# Mutating a nanobody against an Amycolatopsis carrier domain

The starting design is a 126-residue nanobody (VHH) set against a carrier domain-containing protein from Amycolatopsis. All structures here are computed, and every statement about binding comes from a predicted assessment of the interface rather than a measurement.

Target sequence: MSIDEFLEIVARECGLYLTQDDLRTDFDQLPRWDSFHLLKLLSAFEAATGRPLSATRFLESRSLADLHAQVGTTE

Starting binder: QVQLVESGGGLVQAGDSLRLSCAASGRTFGDYLNGWFRQALGKEREFVAVIRSTGGVTYYTDSVKGRFTISRDNAKNTVYLQMNSLKPEDTAVYYCARIPANMREFFLRGLPLVYWGQGTQVTVSS

Co-folded model of the target and the binder:
């Protein structure tokens, strides 16, 4: 999944209009970031990729870059 | 610090209903989510449903929408999952979870990201 596609899904599901620089920012430094966003993104990315994703790995992620890496892999 | 105990699992037939309960003890700082997840044998733990501690906003995975309902009883400190029209594909160990809503405070405090219960088995036979 491209970075642009990833960020479009984040904007659509969470209403957060982020840049490529925000991918590496830890969640604890992102304004208005909320665990509810993670669960919405988990469902949206499973639908977009057609692949099951690990809920436990998603919930343990520290940044959007960590999520993007999981969406792009088979593990 | 927080303990979660699931109950209400069992063996049922396709089309049946079950109600799962998650009794919580201990306190979580701030706003949090209560969720249900499930794990079938040999598969990843997947999200099922969540309810926010304030405002009661809910969200469901697509495969359970219209069949499952998550709810809270604040007086009993208990979260429920009402599962209707059960299918064999719903067979799994069901886990309840408590997730801090504000991850900034979580990371700063060094607390566990997610508190999990022990799980309750749900088996749906055809």
């Amino acid at each position: 999944m491209s970075i642009d596609e990833f960020l479009e899904i984040v904007a659509r599901e969470c209403g957060l209009y982020l840049t490529q620089d925000d991918l590496r920012t830890d969640f604890d430094q992102l304004p208005r970031w909320d665990s509810f966003h993670l669960l919405k993104l988990l469902s949206a990315f499973e639908a977009a990729t057609g692949r099951p994703l690990s809920a436990t790995r998603f919930l343990e992620s520290r940044s959007l870059a960590d999520l993007h890496a999981q969406v792009g892999t088979t593990e | 610090q927080v303990q979660l105990v699931e109950s209400g699992g069992g063996l049922v037939q396709a089309g049946d209903s079950l109600r799962l309960s998650c009794a919580a003890s201990g306190r979580t700082f701030g706003d949090y989510l209560n969720g249900w997840f499930r794990q079938a044998l040999g598969k990843e733990r997947e999200f099922v449903a969540v309810i926010r501690s304030t405002g009661g906003v809910t969200y469901y995975t697509d495969s359970v929408k219209g069949r499952f309902t998550i709810s809270r009883d604040n007086a009993k400190n208990t979260v429920y999952l009402q599962m209707n029209s059960l299918k064999p594909e719903d067979t799994a160990v069901y886990y309840c979870a408590r997730i801090p809503a504000n991850m900034r405070e979580f990371f700063l405090r060094g607390l566990p990201l997610v508190y999990w219960g022990q799980g309750t088995q749900v088996t749906v036979s055809s």

Numbering is sequential along each chain, not by an antibody scheme. Target residues are labelled as such, and all others belong to the binder.

Framework residues Phe37 and Phe47 and CDR2 residues Val50 and Tyr59 cover a hydrophobic patch around target Phe36 and Leu39. Arg52 forms a salt bridge with target Asp34, while Ile99, Val114 and Trp116 gather around target Leu59. CDR3 hydrogen-bonds to target Ser35 and extends toward target Phe27 and Asp28. Each round mutates the best design so far, called the parent.

## Round 1: M103L/L113I

Both positions lie in CDR3, where Met103 rests against target Phe27 and Leu38, and Leu113 grazes target Leu59 and Glu60. Carrying M103L/L113I, the binder is predicted to be about as strong as the parent, which stays. Leu103 keeps only target Phe27, and Ile113 settles against target Glu60. These hydrophobic exchanges apparently trade comparable contacts.

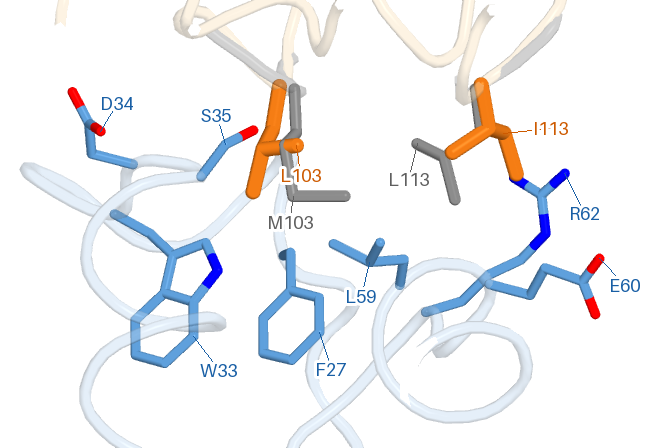
M103L/L113I near target Phe27, Leu59 and Glu60, with old side chains gray, new ones orange and target residues blue. Only one of the repeated predictions is pictured each time, with dashes for its possible hydrogen bonds; only those that persist from model to model count as bonds in the text.

## Round 2: M103Y

An aromatic ring replaces the flexible methionine beside target Phe27 and Leu38. For this variant, the modelled interface binds essentially no differently, and the mutation is set aside. Tyr103 spreads across target Phe27, Asp28, Trp33 and Ser35, but Arg104 loses its hydrogen bond to the backbone of target Asp28, which may cancel the benefit.

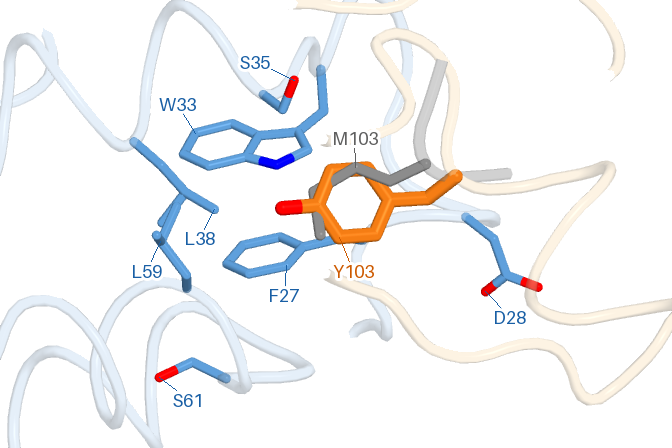
M103Y with target Phe27, Asp28, Trp33 and Ser35.

## Round 3: M103Y/F106Y

The same replacement of Met103 is paired with a hydroxyl on Phe106, a CDR3 residue without steady target contact. The binder forms a stronger predicted interaction and becomes the parent. Tyr103 now also reaches target Asp34 and hydrogen-bonds to target Trp33. Since M103Y alone is neutral, F106Y makes the difference in this background. Tyr106 still has no steady contact, so it may act by shaping the loop.

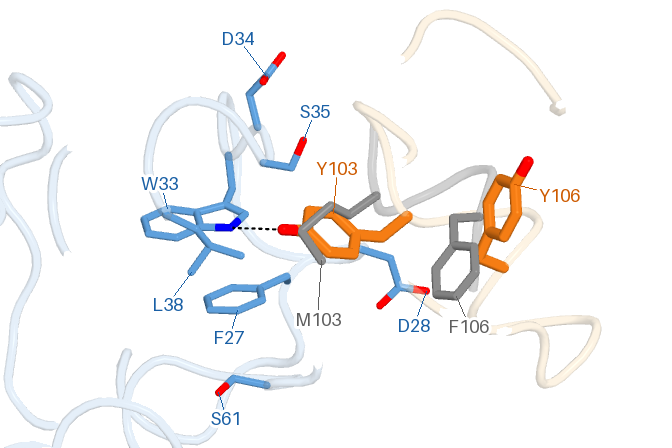
M103Y/F106Y with target Phe27, Trp33, Asp34 and Ser35.

## Round 4: L33I/Y103G

Leu33 in CDR1 touches target Ser35 and Phe36, and Tyr103 contacts target Phe27, Asp28 and Trp33 through Ser35. Predicted binding favors the parent, which is retained. Ile33 adds target Leu39, whereas Gly103 has no steady contact. Removing the ring is the likelier cause, although the mutations are not separated.

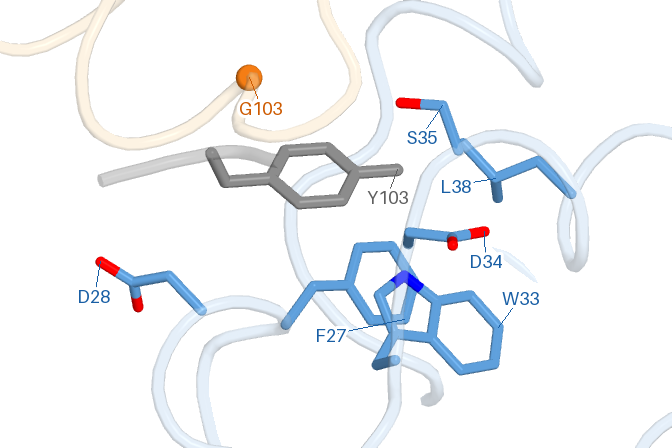
Y103G with target Phe27, Trp33 and Ser35.

## Round 5: F107S/L113Y

In CDR3, Phe107 lies across target Asp26, Phe27, Asp28 and Arg62, and Leu113 meets target Glu60. With F107S/L113Y, the binder is probably no different in strength, so the parent stands. Ser107 hydrogen-bonds to target Asp28, while Tyr113 only brushes the surface. On this charged edge, a polar bond may compensate for the lost ring.

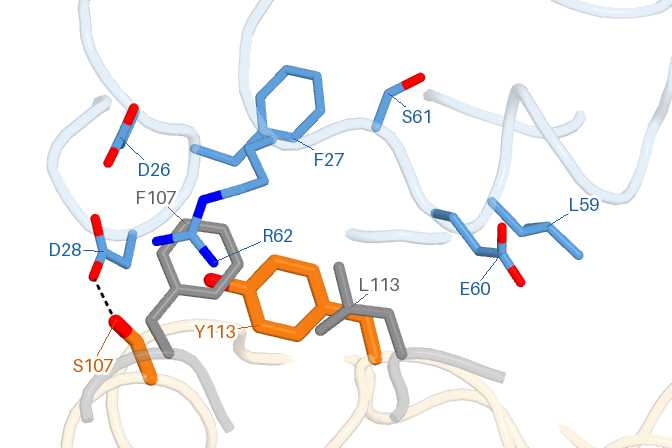
F107S/L113Y with target Asp28, Glu60 and Arg62.

## Round 6: Y103F

This mutation removes only the hydroxyl from Tyr103, the residue hydrogen-bonded to target Trp33. The variant's interface is computed to bind worse, and it is dropped. Phe103 retains target Phe27, Trp33 and Ser35 and gains Leu38, but loses the hydrogen bond and both target aspartates. The hydroxyl seems to help position the ring at this partly polar site.

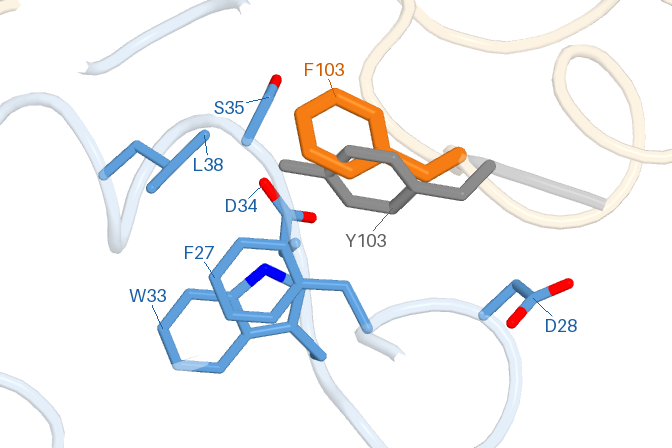
Y103F with target Phe27, Trp33, Ser35 and Leu38.

## Round 7: Y103E

Glutamate replaces the tyrosine that spans target Phe27, Asp28, Trp33 and Asp34. The expected interaction is weaker than that of the parent, so tyrosine stays. Glu103 touches only target Ser35. A carboxylate is probably a poor partner for aromatic rings flanked by aspartates, and polarity alone does not appear to suffice.

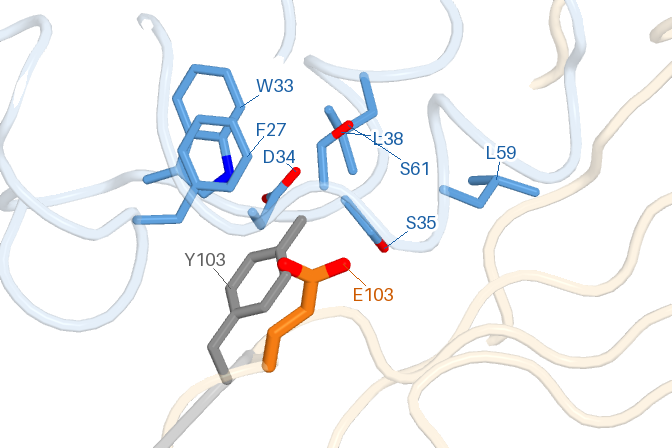
Y103E with target Phe27, Trp33, Asp34 and Ser35.

## Round 8: V57E/Y103L

Val57 in CDR2 only skims target Phe36, while Tyr103 occupies its site beside target Trp33. The modelled comparison gives the advantage to the parent, and neither mutation is kept. Glu57 leans on target Phe36, but Leu103 contacts only target Ser35 and Leu59 in a shifted pose. Leaving the aromatic site plausibly accounts for the decline, though Glu57 may contribute.

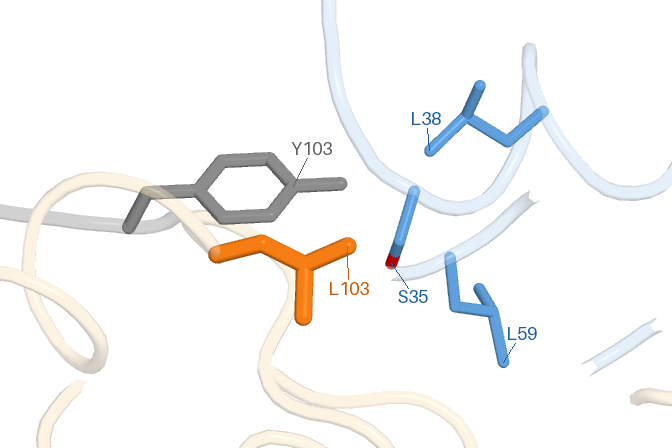
Y103L with target Ser35, Leu38 and Leu59, the old binder overlaid on the new pose.

## Round 9: A101K

Ala101 in CDR3 lightly contacts target Asp34 and Ser35. Carrying A101K, the binder is predicted to be weaker, and alanine is retained. Lys101 touches target Asp34 without forming a salt bridge and makes a backbone hydrogen bond with target Ser35. Tyr103 meanwhile moves from target Asp28, Trp33 and Asp34 toward target Leu38 and Leu59, suggesting that the long side chain disturbs its neighbor.

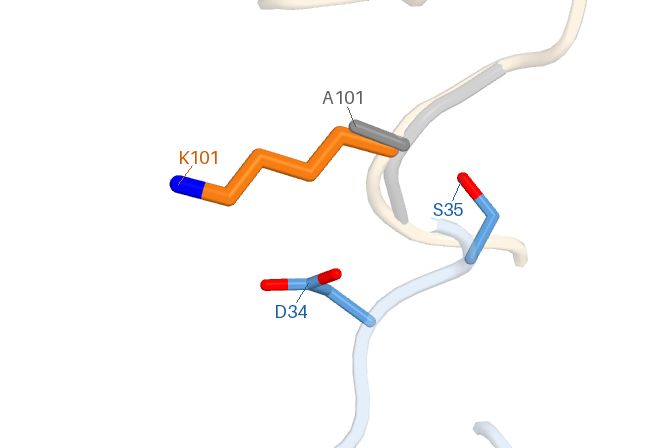
A101K with target Asp34 and Ser35.

## Round 10: V50N/P100Y

Val50 sits against target Phe36 and Leu39, and the backbone of Pro100 in CDR3 hydrogen-bonds to target Ser35. This variant's modelled interface binds worse, leaving the parent in place. Both positions keep their contacts, but the binder loses touch with target Asp26 and Glu60. An amide on a hydrophobic patch, a loop loosened by losing proline, or both could be responsible.

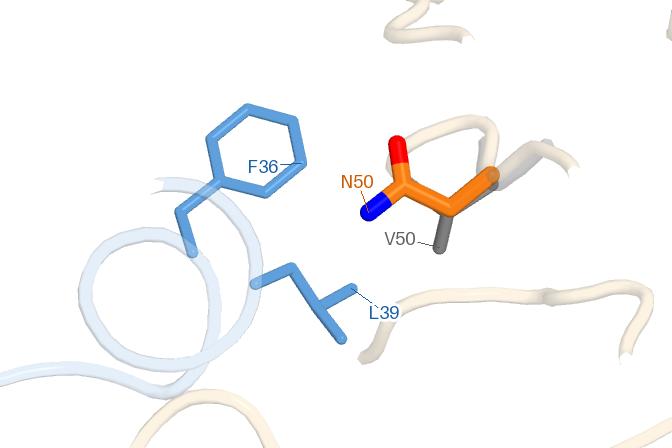
V50N with target Phe36 and Leu39.

## Round 11: Y103L/F107Y

These mutations alter the ring beside target Trp33 and the ring stretching from target Asp26 to Arg62. The predicted interaction falls below that of the parent, and the pair is discarded. Leu103 keeps only target Ser35, and Tyr107 only target Arg62. Neither still covers target Phe27, which may explain the decline.

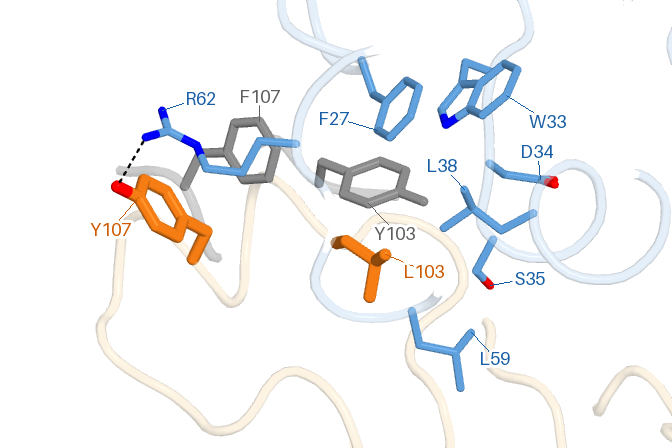
Y103L/F107Y with target Phe27, Ser35 and Arg62.

## Round 12: F107Y

Here the only change is a hydroxyl on Phe107, which contacts target Asp26, Phe27, Asp28 and Arg62. In computed binding the parent has the advantage and remains. Tyr107 holds just target Asp28 and Arg62, and Tyr103 slides away from target Trp33. Because serine is tolerated here alongside L113Y, the problem is probably how the longer ring fits rather than its polarity.

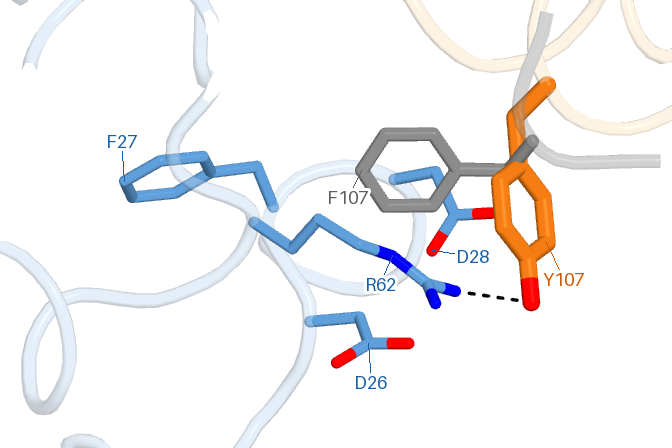
F107Y with target Asp26, Phe27, Asp28 and Arg62.

## Round 13: N34D/V57E

Asn34 in CDR1 has no steady target contact, and Val57 sits at the edge of target Phe36. With both made acidic, the binder is predicted to be stronger and becomes the parent. Glu57 rests more fully against target Phe36, presumably through its methylene groups, while Asp34 makes no steady contact. These small changes do not clearly explain the gain, and neither mutation is isolated.

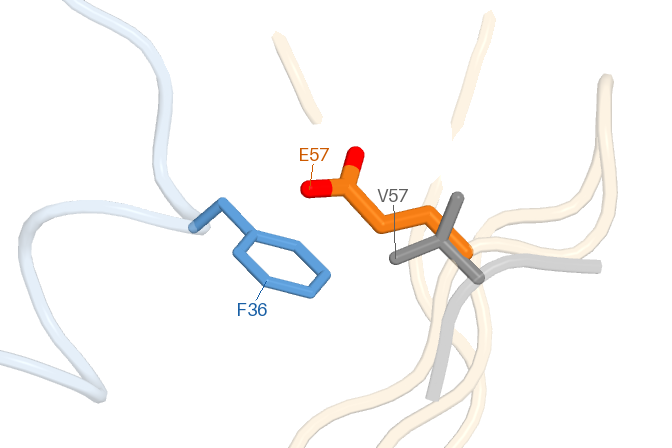
V57E with target Phe36.

## Round 14: L108R

A positive charge replaces Leu108, a CDR3 residue with no steady target contact. The variant's interface is expected to bind about equally well, and the parent is unchanged. Arg108 also stays clear of the target, which probably explains the tolerance.

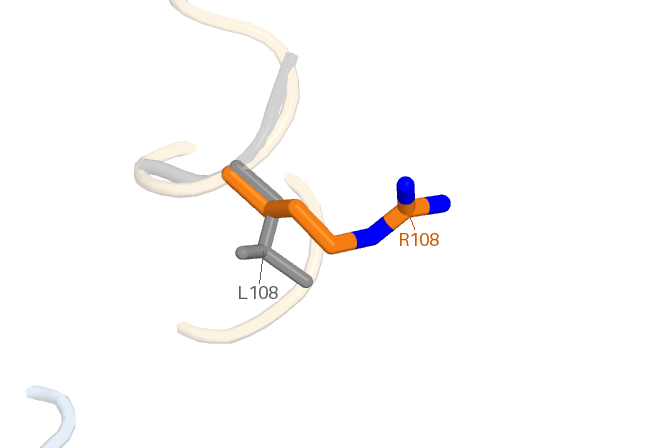
L108R, with no target residue close enough to be drawn.

## Round 15: P100A/Y103F

Pro100 bonds through its backbone to target Ser35, and Tyr103 now contacts target Phe27, Asp28, Trp33 and Ser35. The modelled interaction is weaker than the parent's, so both residues stay. Ala100 preserves the backbone bond, but Phe103 touches only target Phe27 and Leu38. The result agrees with round 6, leaving any separate cost of losing proline unresolved.

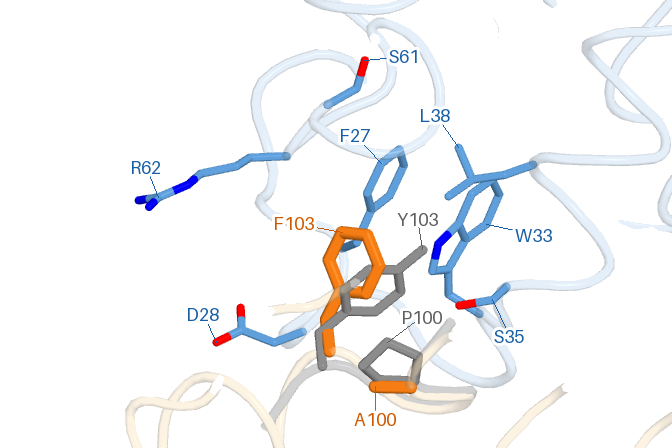
P100A/Y103F with target Phe27, Trp33, Ser35 and Leu38.

## Round 16: R109G

This mutation removes the side chain of Arg109, another CDR3 residue without steady target contact. Predicted binding favors the variant by a large margin, and it becomes the parent.

Gly109 makes no steady contact either, but the pose adjusts. Tyr106 now hydrogen-bonds to the backbone of target Leu59, Thr61 hydrogen-bonds to target Ser43, and Phe47 reaches target Leu42. Phe107 gives up target Asp26 and Asp28. Glycine permits backbone angles that other residues disfavor, so it may let CDR3 turn differently and the framework seat more closely.

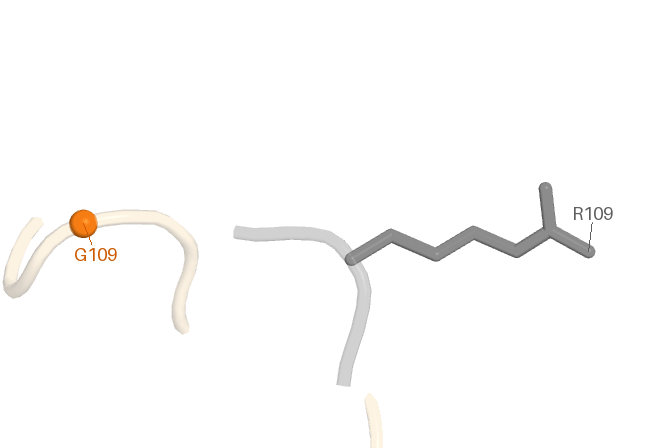
R109G, with the old binder overlaid on the new pose and no target residue close enough to be drawn.

## Round 17: Y103L/Y106L

Tyr103 covers the site around target Phe27 and Trp33, while Tyr106 lies against target Leu59 and bonds to its backbone. Carrying both leucines, the binder is predicted to be far weaker, and the tyrosines are retained. Leu103 keeps most contacts apart from target Asp28. Leu106 cannot form the side-chain hydrogen bond and only grazes the target. That suggests an important role for Tyr106, although the two losses are not separated.

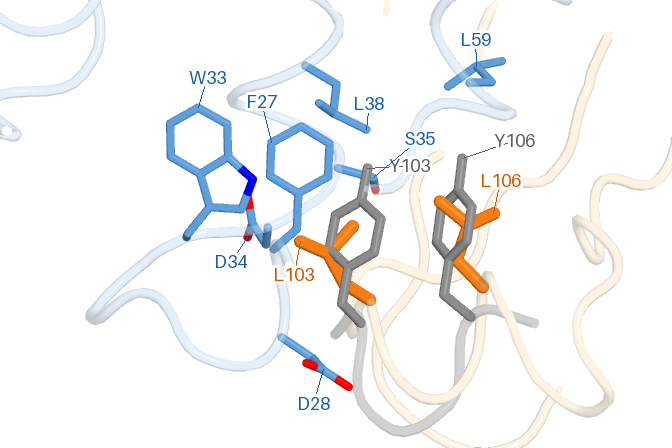
Y103L/Y106L with target Phe27, Trp33, Ser35 and Leu59.

## Round 18: E57F

An aromatic ring replaces Glu57, which rests on target Phe36. The variant's computed binding roughly matches that of the parent, so glutamate stays. Phe57 touches the same target residue, while Arg52 loses its contact with it. The negative charge at position 57 therefore seems dispensable.

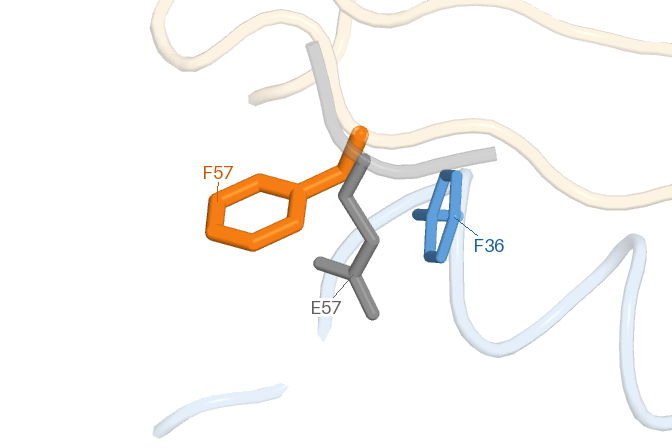
E57F with target Phe36.

## Final design

The best design overall comes from round 16 and carries N34D/V57E/M103Y/F106Y/R109G. Its modelled interface is confident, and it is predicted to bind far better than the starting design.

Final binder: QVQLVESGGGLVQAGDSLRLSCAASGRTFGDYLDGWFRQALGKEREFVAVIRSTGGETYYTDSVKGRFTISRDNAKNTVYLQMNSLKPEDTAVYYCARIPANYREYFLGGLPLVYWGQGTQVTVSS

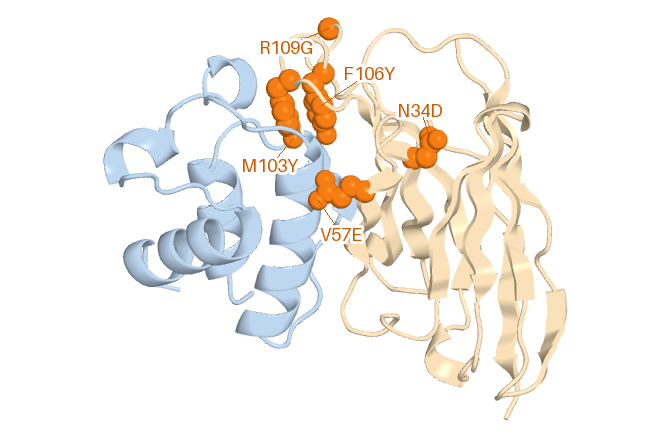
The final complex, with the target pale blue, the binder pale orange and side chains that differ from the start shown as orange spheres.

## What the predictions favor for this target

The predictions favor hydrophobic cover over target Phe36, Leu39 and Leu59, supplied by Leu33, Phe37, Phe47, Val50, Tyr59, Ile99 and Trp116. Polar anchors surround it: Arg52 pairs with target Asp34, the backbones of Pro100 and Ala101 bond to target Ser35, and Thr61 bonds to target Ser43. Most of these positions are never varied, so their importance is inferred from the structures.

The clearest preferences lie in CDR3. Tyrosines at 103 and 106 are favored together, offering both ring and hydroxyl to the site around target Trp33 and to target Leu59. Glycine at 109 gives the largest predicted gain, probably through loop geometry. Positions 57 and 108 accept quite different side chains.

The predictions argue against replacing Tyr103 once Tyr106 is present, even with phenylalanine, and against lysine at 101 or tyrosine at 107. V50N/P100Y is also disfavored as a pair. Binder Glu46 remains close to target Glu46, a pairing of like charges whose cost is untested.